The target was an S-adenosyl-L-methionine methyltransferase from Alphaproteobacteria.

Target sequence: MSRLDSAIRRLQAQRACLNAAAEAVADRPGVVFELGLGNGRTYDHLRESCAGREIFVFERQVAAHPDCVPDDAHLYLGDVLETLPQAAERFAGQVALLHADIGTGDAARNARLAGAIQPFLPHLLVPGGIAVTDQEMPWPDAEQVALPDGVAPGRYFLYRRVSD

Starting nanobody (VHH) binder, numbered sequentially along the chain: QVQLVESGGGLVQPGGSLRLSCVDSRSSSNIYAKNWYRQAPGKERELVAALYRNGFALYADSVKGRFTISRDNAKNTVYLQMRDLKPEDTAVYYCNLFDVDAEGDDPWGQGTQVTVSS

Predicted starting complex, target first:
């Protein structure tokens, strides 16, 4: 498998997971949280798949094309463990879909960071809301949602907040 | 070397109270989260409480309203005040700090035993 084929497969899997989550929450109230902007690719996709929802982006350093950068009112600039607590008071129980793309080349640090973010998921999500994550982030009552057809396990995770 | 020293555990009757302490000797200003975990025999380690840099606190549902996490920055200490203790709270309690500059996984310390029994 070429590096190009691997990249296409990864992007297709990411899109499939985001589409499935957006569809699954379509009848729920709430905003979207995008943890990680990167080049803006998934934020841009979420603007289409979750049209009509406000999207708040959390990023340390903006490097995306200007057309894929939210305005200041929708951007939390800084380390996610500094900015996510700031948002949590305002958005408790108000997030329909949370996407987390936080992984780096350091698996142990990824796991530590995922563990620090995980407590926010049940606090932020609406009942029936979904987290799409690139790291394992289960909480005691989380429903692990089945991956879409064609998505290999182990790279993407879908969790639903069960009702109160 | 990073040193986390948990203390304050012990044997207590149901309905009693304990205050756990965790002293951090590290001088890093990049500690973004301070956490208490617990592990009962035969169970996985679980988060009990988290305290973030801005003072925001999160609690596991099983302890909400009974436990309070706090800090004393002058003493480099994080506390877990436990009230209305139940047999289900019996576990080894560990503190953990998230240092944004740390590489890899931090080792867990010995913890402090809390036993709730009549």
């Amino acid at each position: 498998m070429s590096r190009l084929d691997s990249a296409i497969r990864r992007l297709q899997a990411q899109r499939a997971c985001l589409n499935a989550a957006a569809e699954a929450v379509a009848d729920r109230p709430g905003v979207v949280f995008e943890l990680g902007l990167g080049n803006g690719r998934t934020y841009d996709h979420l603007r289409e798949s979750c049209a009509g929802r406000e999207i708040f982006v959390f990023e340390r350093q903006v490097a995306a094309h200007p057309d894929c950068v939210p305005d200041d009112a929708h951007l939390y600039l800084g380390d996610v463990l500094e900015t996510l607590p700031q948002a949590a008071e305002r958005f408790a129980g108000q997030v329909a879909l949370l996407h987390a793309d936080i992984g780096t080349g350091d698996a142990a640090r990824n796991a530590r960071l995922a563990g620090a973010i995980q407590p926010f998921l049940p606090h932020l999500l609406v009942p029936g809301g979904i987290a799409v994550t690139d790291q394992e982030m289960p909480w005691p009552d989380a429903e692990q949602v089945a991956l879409p057809d064609g998505v290999a396990p182990g790279r993407y995770f879908l969790y639903r907040r069960v009702s109160d | 070397q990073v040193q986390l020293v948990e203390s304050g555990g012990g044997l207590v009757q149901p309905g009693g109270s304990l205050r756990l302490s965790c002293v951090d000797s590290r001088s890093s200003s990049n500690i973004y989260a301070k956490n208490w975990y617990r592990q009962a025999p035969g169970k996985e380690r679980e988060l009990v409480a988290a305290l973030y840099r801005n003072g925001f606190a999160l609690y596991a549902d099983s302890v909400k309203g009974r436990f309070t996490i706090s800090r004393d920055n002058a003493k480099n200490t994080v506390y877990l005040q436990m009230r209305d203790l139940k047999p289900e709270d019996t576990a080894v309690y560990y503190c953990n700090l998230f240092d944004v500059d740390a590489e890899g996984d931090d080792p867990w310390g010995q913890g402090t035993q809390v036993t709730v029994s009549s």

All structures and statements about binding came from computational predictions of the interface, and none was measured.

The first mutant combined Y32G in CDR1 with Y52S and F56N in CDR2 of the starting design, the initial reference. Binder Tyr32 had packed against target Asp79, Leu81 and Glu82. Tyr52 had rested on target Pro85 and Phe120 and hydrogen-bonded to the Ala116 backbone, while Phe56 had covered target Pro85, Ala88, Glu89, Phe120 and His123. Predicted affinity fell sharply, and no reliable binding mode emerged. Removing these aromatic rings probably cost much of the nonpolar contact, although their individual contributions could not be separated.

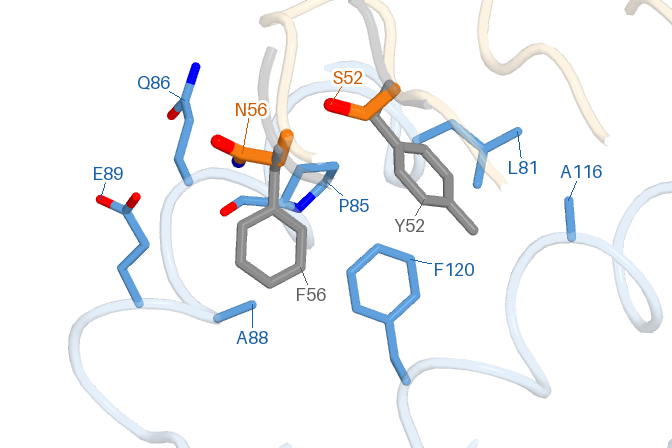
F56N and Y52S near target Pro85, Ala116 and Phe120, with old side chains in gray, new ones in orange and target residues in blue. Throughout, dashed lines are the polar contacts of just the one model drawn; the text follows the consensus of the predictions, so the two can differ.

E103S replaced a CDR3 glutamate that had made no stable contact with the target. The substitution was computed to be favorable, and this mutant became the reference. Ser103 only grazed target Arg112, while binder Phe56 lost its packing on target Pro85 and binder Gly104 lost a backbone hydrogen bond to Arg112. These contacts did not explain the gain, though reduced charge crowding in the acidic loop was a possibility.

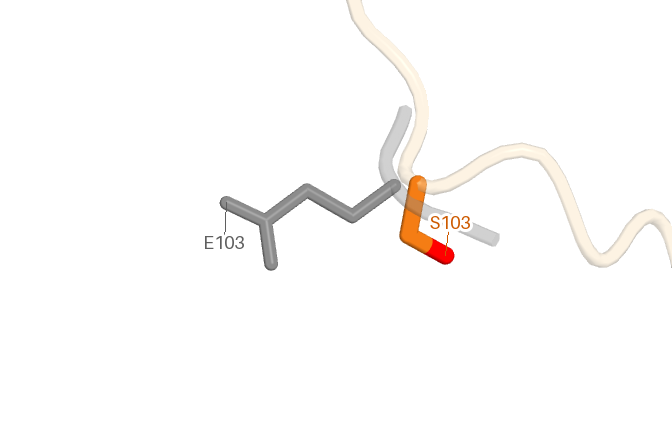
The site of E103S in binder CDR3.

N54S, F98R and D105E were then introduced together. Binder Asn54 had lightly touched target Pro85 and Gln86, Phe98 had packed on target Arg112 and Ala116, and Asp105 had brushed Arg112. The combination was predicted to be damaging and was discarded. Ser54 still grazed Pro85, but Arg98 and Glu105 found no lasting partners. Binder Asp99 and Asp106 lost their backbone hydrogen bond and salt bridge, respectively, to Arg112, although Val100 gained packing on target Arg112 and Leu113, and Phe56 returned to Pro85. Repulsion between Arg98 and the target arginine was a plausible but untested cause.

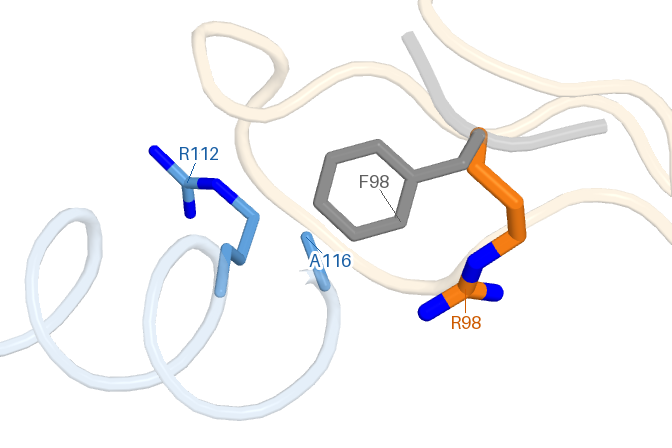
F98R with target Arg112 and Ala116.

The next mutant carried A57T, S103E and G104D. Binder Ala57 in CDR2 had no persistent target contact, and Ser103 and Gly104 had been in marginal contact with target Arg112. The set was computed to be strongly unfavorable, and the nanobody could not be placed with confidence. Restoring Glu103 undid the earlier favorable substitution, and Asp104 may have further crowded the loop with charge or restricted its backbone.

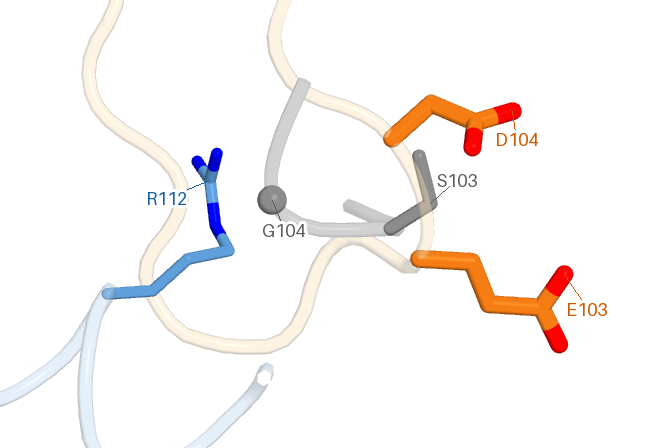
G104D and S103E with target Arg112.

A102I enlarged a CDR3 residue that had only skimmed target Arg112. The substitution was predicted to be tolerated, with essentially no change in affinity, and was not retained. Ile102 formed a backbone hydrogen bond to Arg112. Such a bond requires no particular side chain, so the added hydrophobic bulk apparently contributed little.

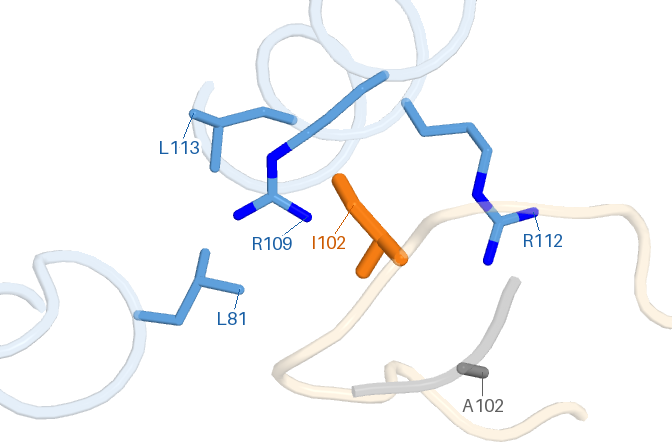
A102I with target Leu81, Arg109, Arg112 and Leu113.

D106N neutralized a CDR3 aspartate that had formed a salt bridge with target Arg112. Predicted affinity fell, and the reference stood. Asn106 had no stable contact, and binder Phe98 and Asp99 also lost their hold on Arg112. A new hydrogen bond from binder Tyr32 to target Asp79 and renewed packing of Phe56 on target Pro85 did not compensate. In this background, the carboxylate probably helped to keep CDR3 against the arginine.

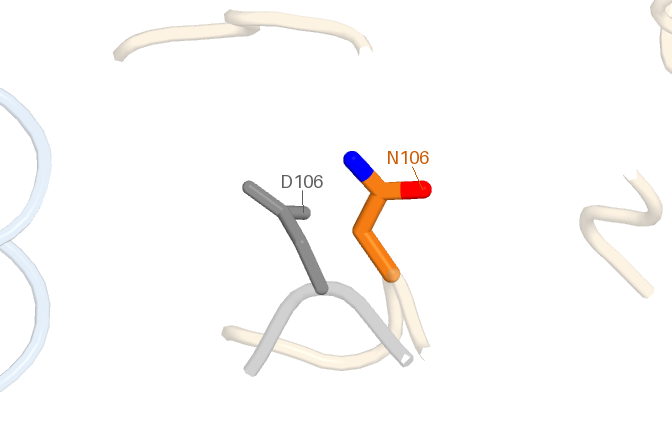
The site of D106N in binder CDR3.

In F98W, tryptophan replaced the binder phenylalanine that lay against target Arg112 and Ala116. This substitution was predicted to be severely damaging, and it left no dependable model of the complex. The larger indole probably did not fit the space between CDR3 and the target's helical surface, suggesting that aromatic character alone was insufficient here.

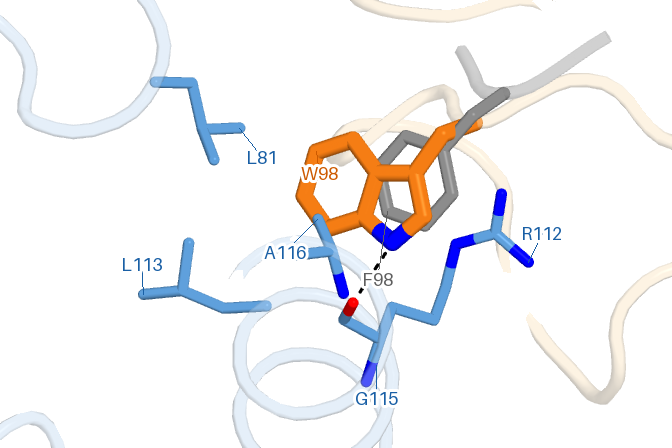
F98W with target Leu81, Arg112, Leu113 and Ala116.

D105Y put an aromatic ring in place of a binder aspartate that had made only a glancing contact with target Arg112. It was computed to be unfavorable and was set aside. Tyr105 made no consistent contact with the target. The short carboxylate may have suited the nearby arginine or the loop's shape, but so slight an original contact could not establish the reason.

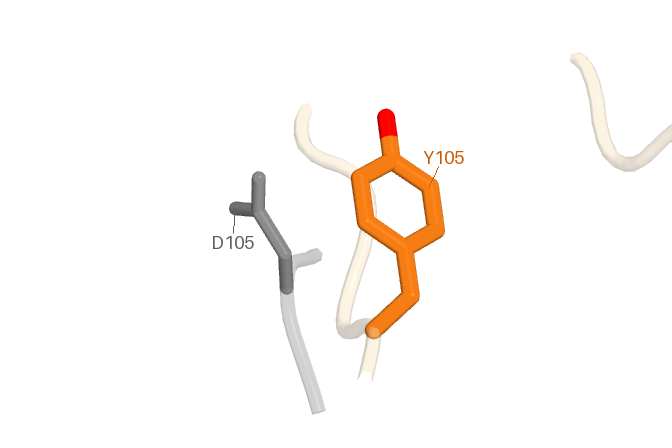
The site of D105Y in binder CDR3.

Another mutant joined N54I, F56L and G104Y. Binder Asn54 had bordered target Pro85 and Gln86, Phe56 had packed on target Ala88, Glu89, Phe120 and His123, and Gly104 had just reached target Arg112. A large fall in affinity was predicted, with no well-defined binding mode. Leucine may have covered the patch less well than a flat ring, but the bulkier residues at positions 54 and 104 could equally have been responsible.

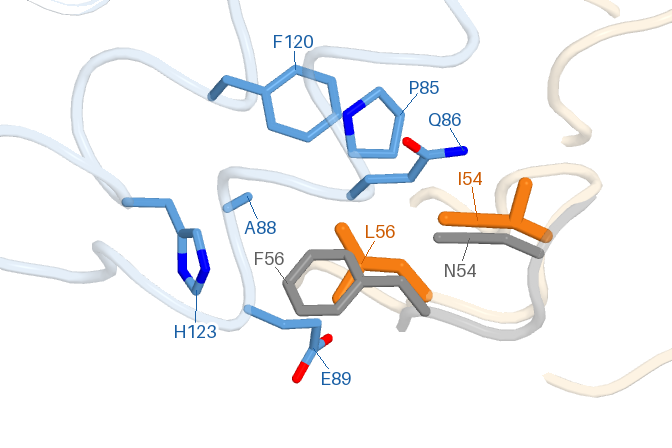
F56L and N54I with target Pro85, Gln86, Glu89, Phe120 and His123.

Y32R exchanged the CDR1 tyrosine, which in the reference packed on target Leu81 and Ala116, for arginine. Predicted affinity rose, and the mutant, carrying Y32R and E103S, became the reference. Arg32 formed salt bridges with target Asp79 and Glu82 while packing along Leu81 and Glu82. Its charged tip and aliphatic stem appeared well matched to acidic residues flanking a leucine. Binder Arg53 also gained packing on Glu82, and Phe56 on target Pro85. The salt bridge from binder Asp106 to target Arg112 disappeared, so it was evidently dispensable in this background.

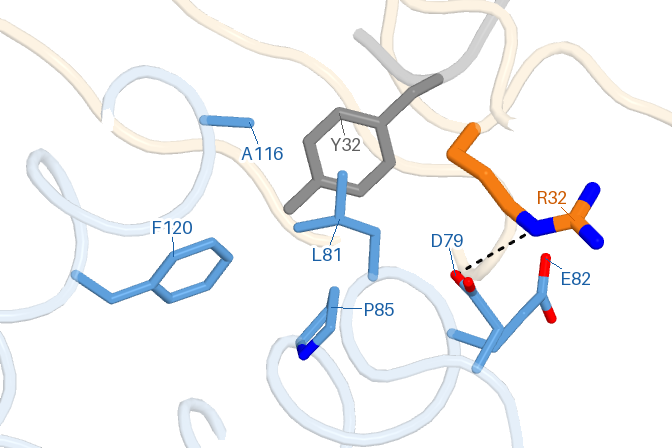
Y32R with target Asp79, Leu81, Glu82 and Ala116.

Y52H, N54Q and A102V were examined together. Binder Tyr52 had lain on target Pro85 and Phe120, Asn54 had grazed target Pro85 and Gln86, and the Ala102 backbone had hydrogen-bonded to target Arg112. The combination was computed to be highly unfavorable and yielded no credible placement. Since isoleucine had been tolerated at position 102 earlier, suspicion fell mainly on the CDR2 substitutions, particularly the smaller, more polar ring at position 52.

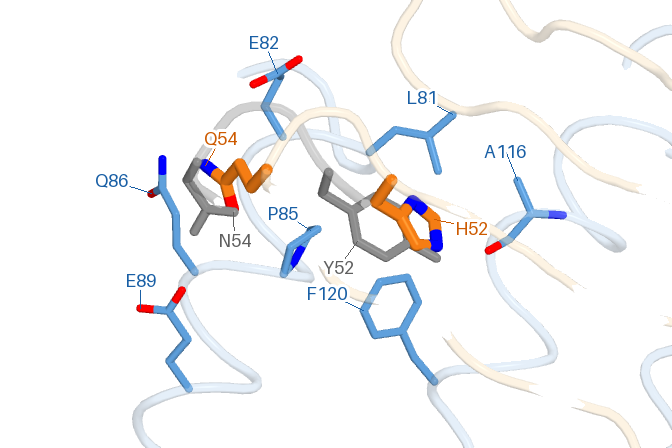
Y52H and N54Q with target Pro85, Gln86 and Phe120.

A33S added a hydroxyl to a CDR1 residue that had no regular contact with the target. The substitution was computed to be neutral, and the reference was kept. Ser33 likewise stayed out of the interface, which probably explained why a small polar group made no appreciable difference.

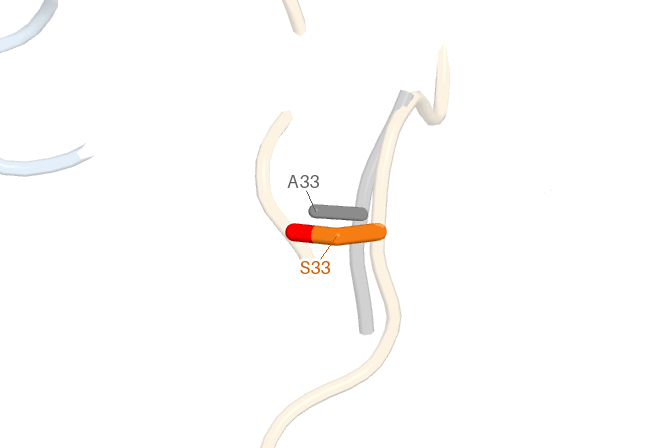
The site of A33S in binder CDR1.

The following mutant contained Y52S, R53T and F98Y. Binder Tyr52 had packed on target Pro85 and Phe120, Arg53 had packed against and formed a salt bridge with target Glu82, and Phe98 had contacted target Leu81, Arg112, Leu113 and Ala116. Predicted affinity dropped steeply, and the binding mode became uncertain. Losing the ring at position 52 or pushing a hydroxyl into the largely nonpolar site at position 98 could have been the cause, but neither was separated from the other or from R53T.

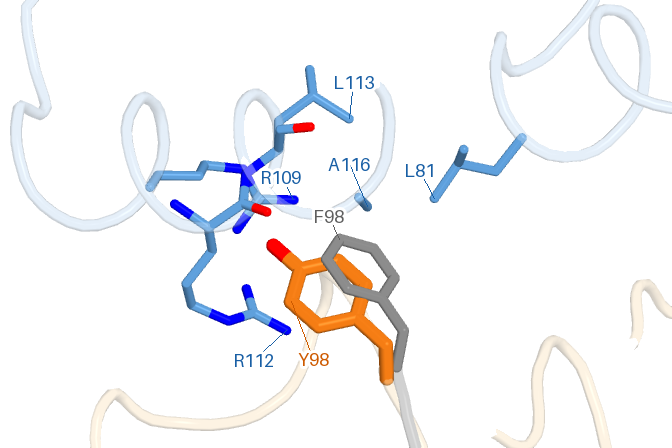
F98Y with target Leu81, Arg112, Leu113 and Ala116.

N54D, L58N and G104E made up the next mutant. Binder Asn54 had sat at the edge of target Pro85 and Gln86, Leu58 had packed on target Pro119, Phe120 and His123, and Gly104 had made a backbone hydrogen bond to target Arg112. The set was predicted to be very damaging. The nanobody moved to a different surface, where Asp54 brushed target Pro138 and Gln144, Asn58 packed on target Ala146, and Glu104 paired with target Arg155. Loss of the hydrophobic leucine may have destabilized the original arrangement, as may the added negative charges.

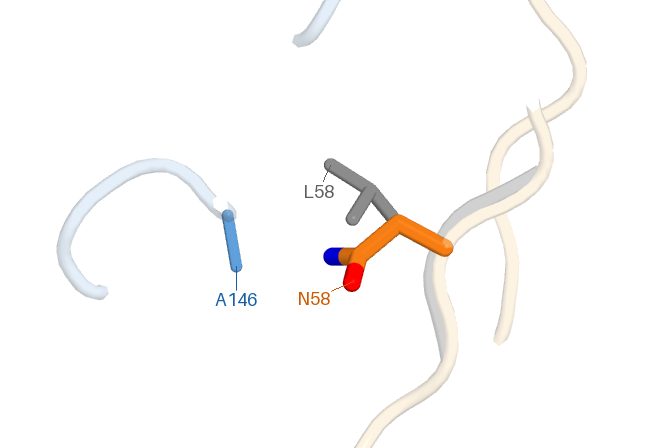
L58N with target Ala146.

V100G removed the side chain from a CDR3 residue whose backbone had hydrogen-bonded to target Arg109. The predicted effect was unfavorable, and valine was retained. Gly100 no longer engaged the target, although binder Arg32 gained packing on target Asp79. Because the lost contact involved the backbone, the branched valine had probably acted by restraining the loop's conformation.

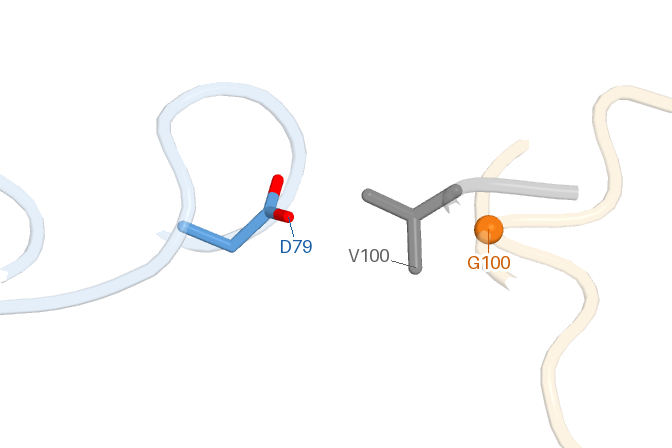
V100G with target Asp79.

Y52F deleted only the hydroxyl of the binder tyrosine that packed on target Pro85 and Phe120. Predicted affinity fell, so the reference was unchanged. Phe52 kept the same packing partners, leaving the loss without a direct explanation. The hydroxyl had bonded to the target Ala116 backbone in the starting design and may still have had a polar role, although that bond was not evident in the reference.

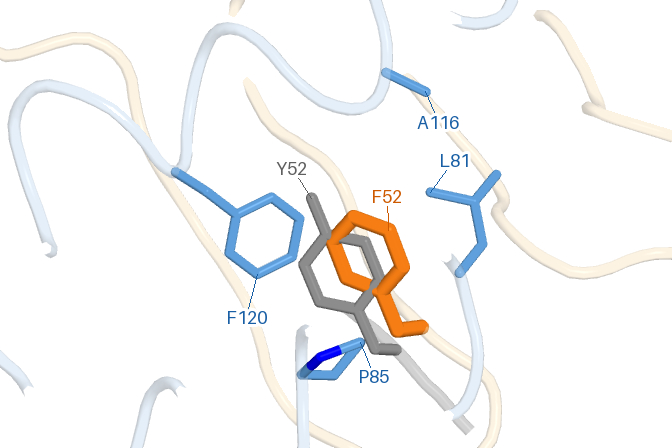
Y52F with target Leu81, Pro85, Ala116 and Phe120.

A33S, R53N and D101G were then combined. Binder Ala33 had lacked a stable contact, Arg53 had made its salt bridge and packing with target Glu82, and Asp101 had only skirted target Arg109. The mutant was predicted to be advantageous and became the reference. Asn53 hydrogen-bonded to Glu82 and packed against it, whereas Ser33 and Gly101 made no lasting contacts. Binder Arg32 gained packing on target Asp79, and Asn54 settled on target Pro85. With Arg32 already paired to Glu82, a neutral partner at position 53 may have sufficed, and Gly101 may have relaxed CDR3. A33S alone had been neutral, but the gain could not be assigned to any one substitution.

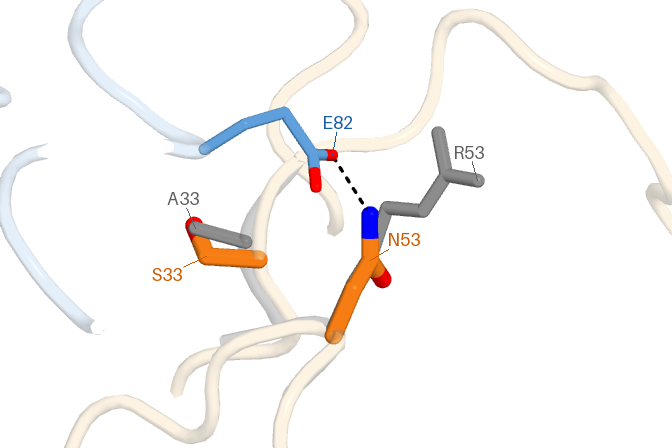
R53N and A33S with target Glu82.

This last mutant was the best design overall. It differed from the start by Y32R, A33S, R53N, D101G and E103S, had a confidently modelled interface, and was predicted to bind far more strongly.

Final sequence: QVQLVESGGGLVQPGGSLRLSCVDSRSSSNIRSKNWYRQAPGKERELVAALYNNGFALYADSVKGRFTISRDNAKNTVYLQMRDLKPEDTAVYYCNLFDVGASGDDPWGQGTQVTVSS

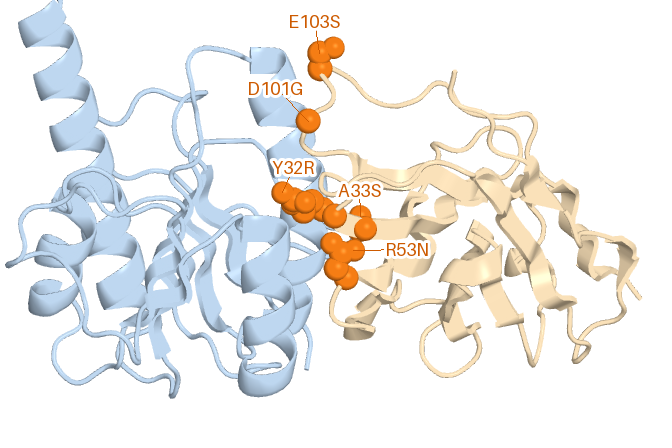
The final complex, with the target in pale blue, the binder in pale orange and side chains that differ from the start as orange spheres.

Overall, the predictions favored a binder that covered the target's nonpolar helical surface and complemented the charges beside it. Target Pro85, Pro119, Phe120 and His123 were covered by binder Tyr52, Phe56 and Leu58, with framework Leu47 also on Pro119. Tyrosine was preferred to phenylalanine at position 52, while the case for Phe56 and Leu58 rested on their contacts and on combined mutants. At target Asp79 and Glu82, the models favored arginine at binder position 32, and a neutral hydrogen-bonding asparagine served at position 53. Phenylalanine was the best residue tried at binder position 98, against target Leu81, Arg112 and Ala116. Arg112 was further held by backbone hydrogen bonds from binder Asp99 and Ala102 and, in the final design, a salt bridge from Asp105.

The predictions argued against shrinking the CDR2 hydrophobic residues or making them polar, enlarging Phe98, and replacing Val100 with glycine. Acidic residues in CDR3 were not equivalent: the best design did without Asp101 and Glu103, whereas single substitutions of Asp105 and Asp106 were computed to be unfavorable. Every mutant that replaced Gly104 also fared far worse in the predictions, although each carried other substitutions.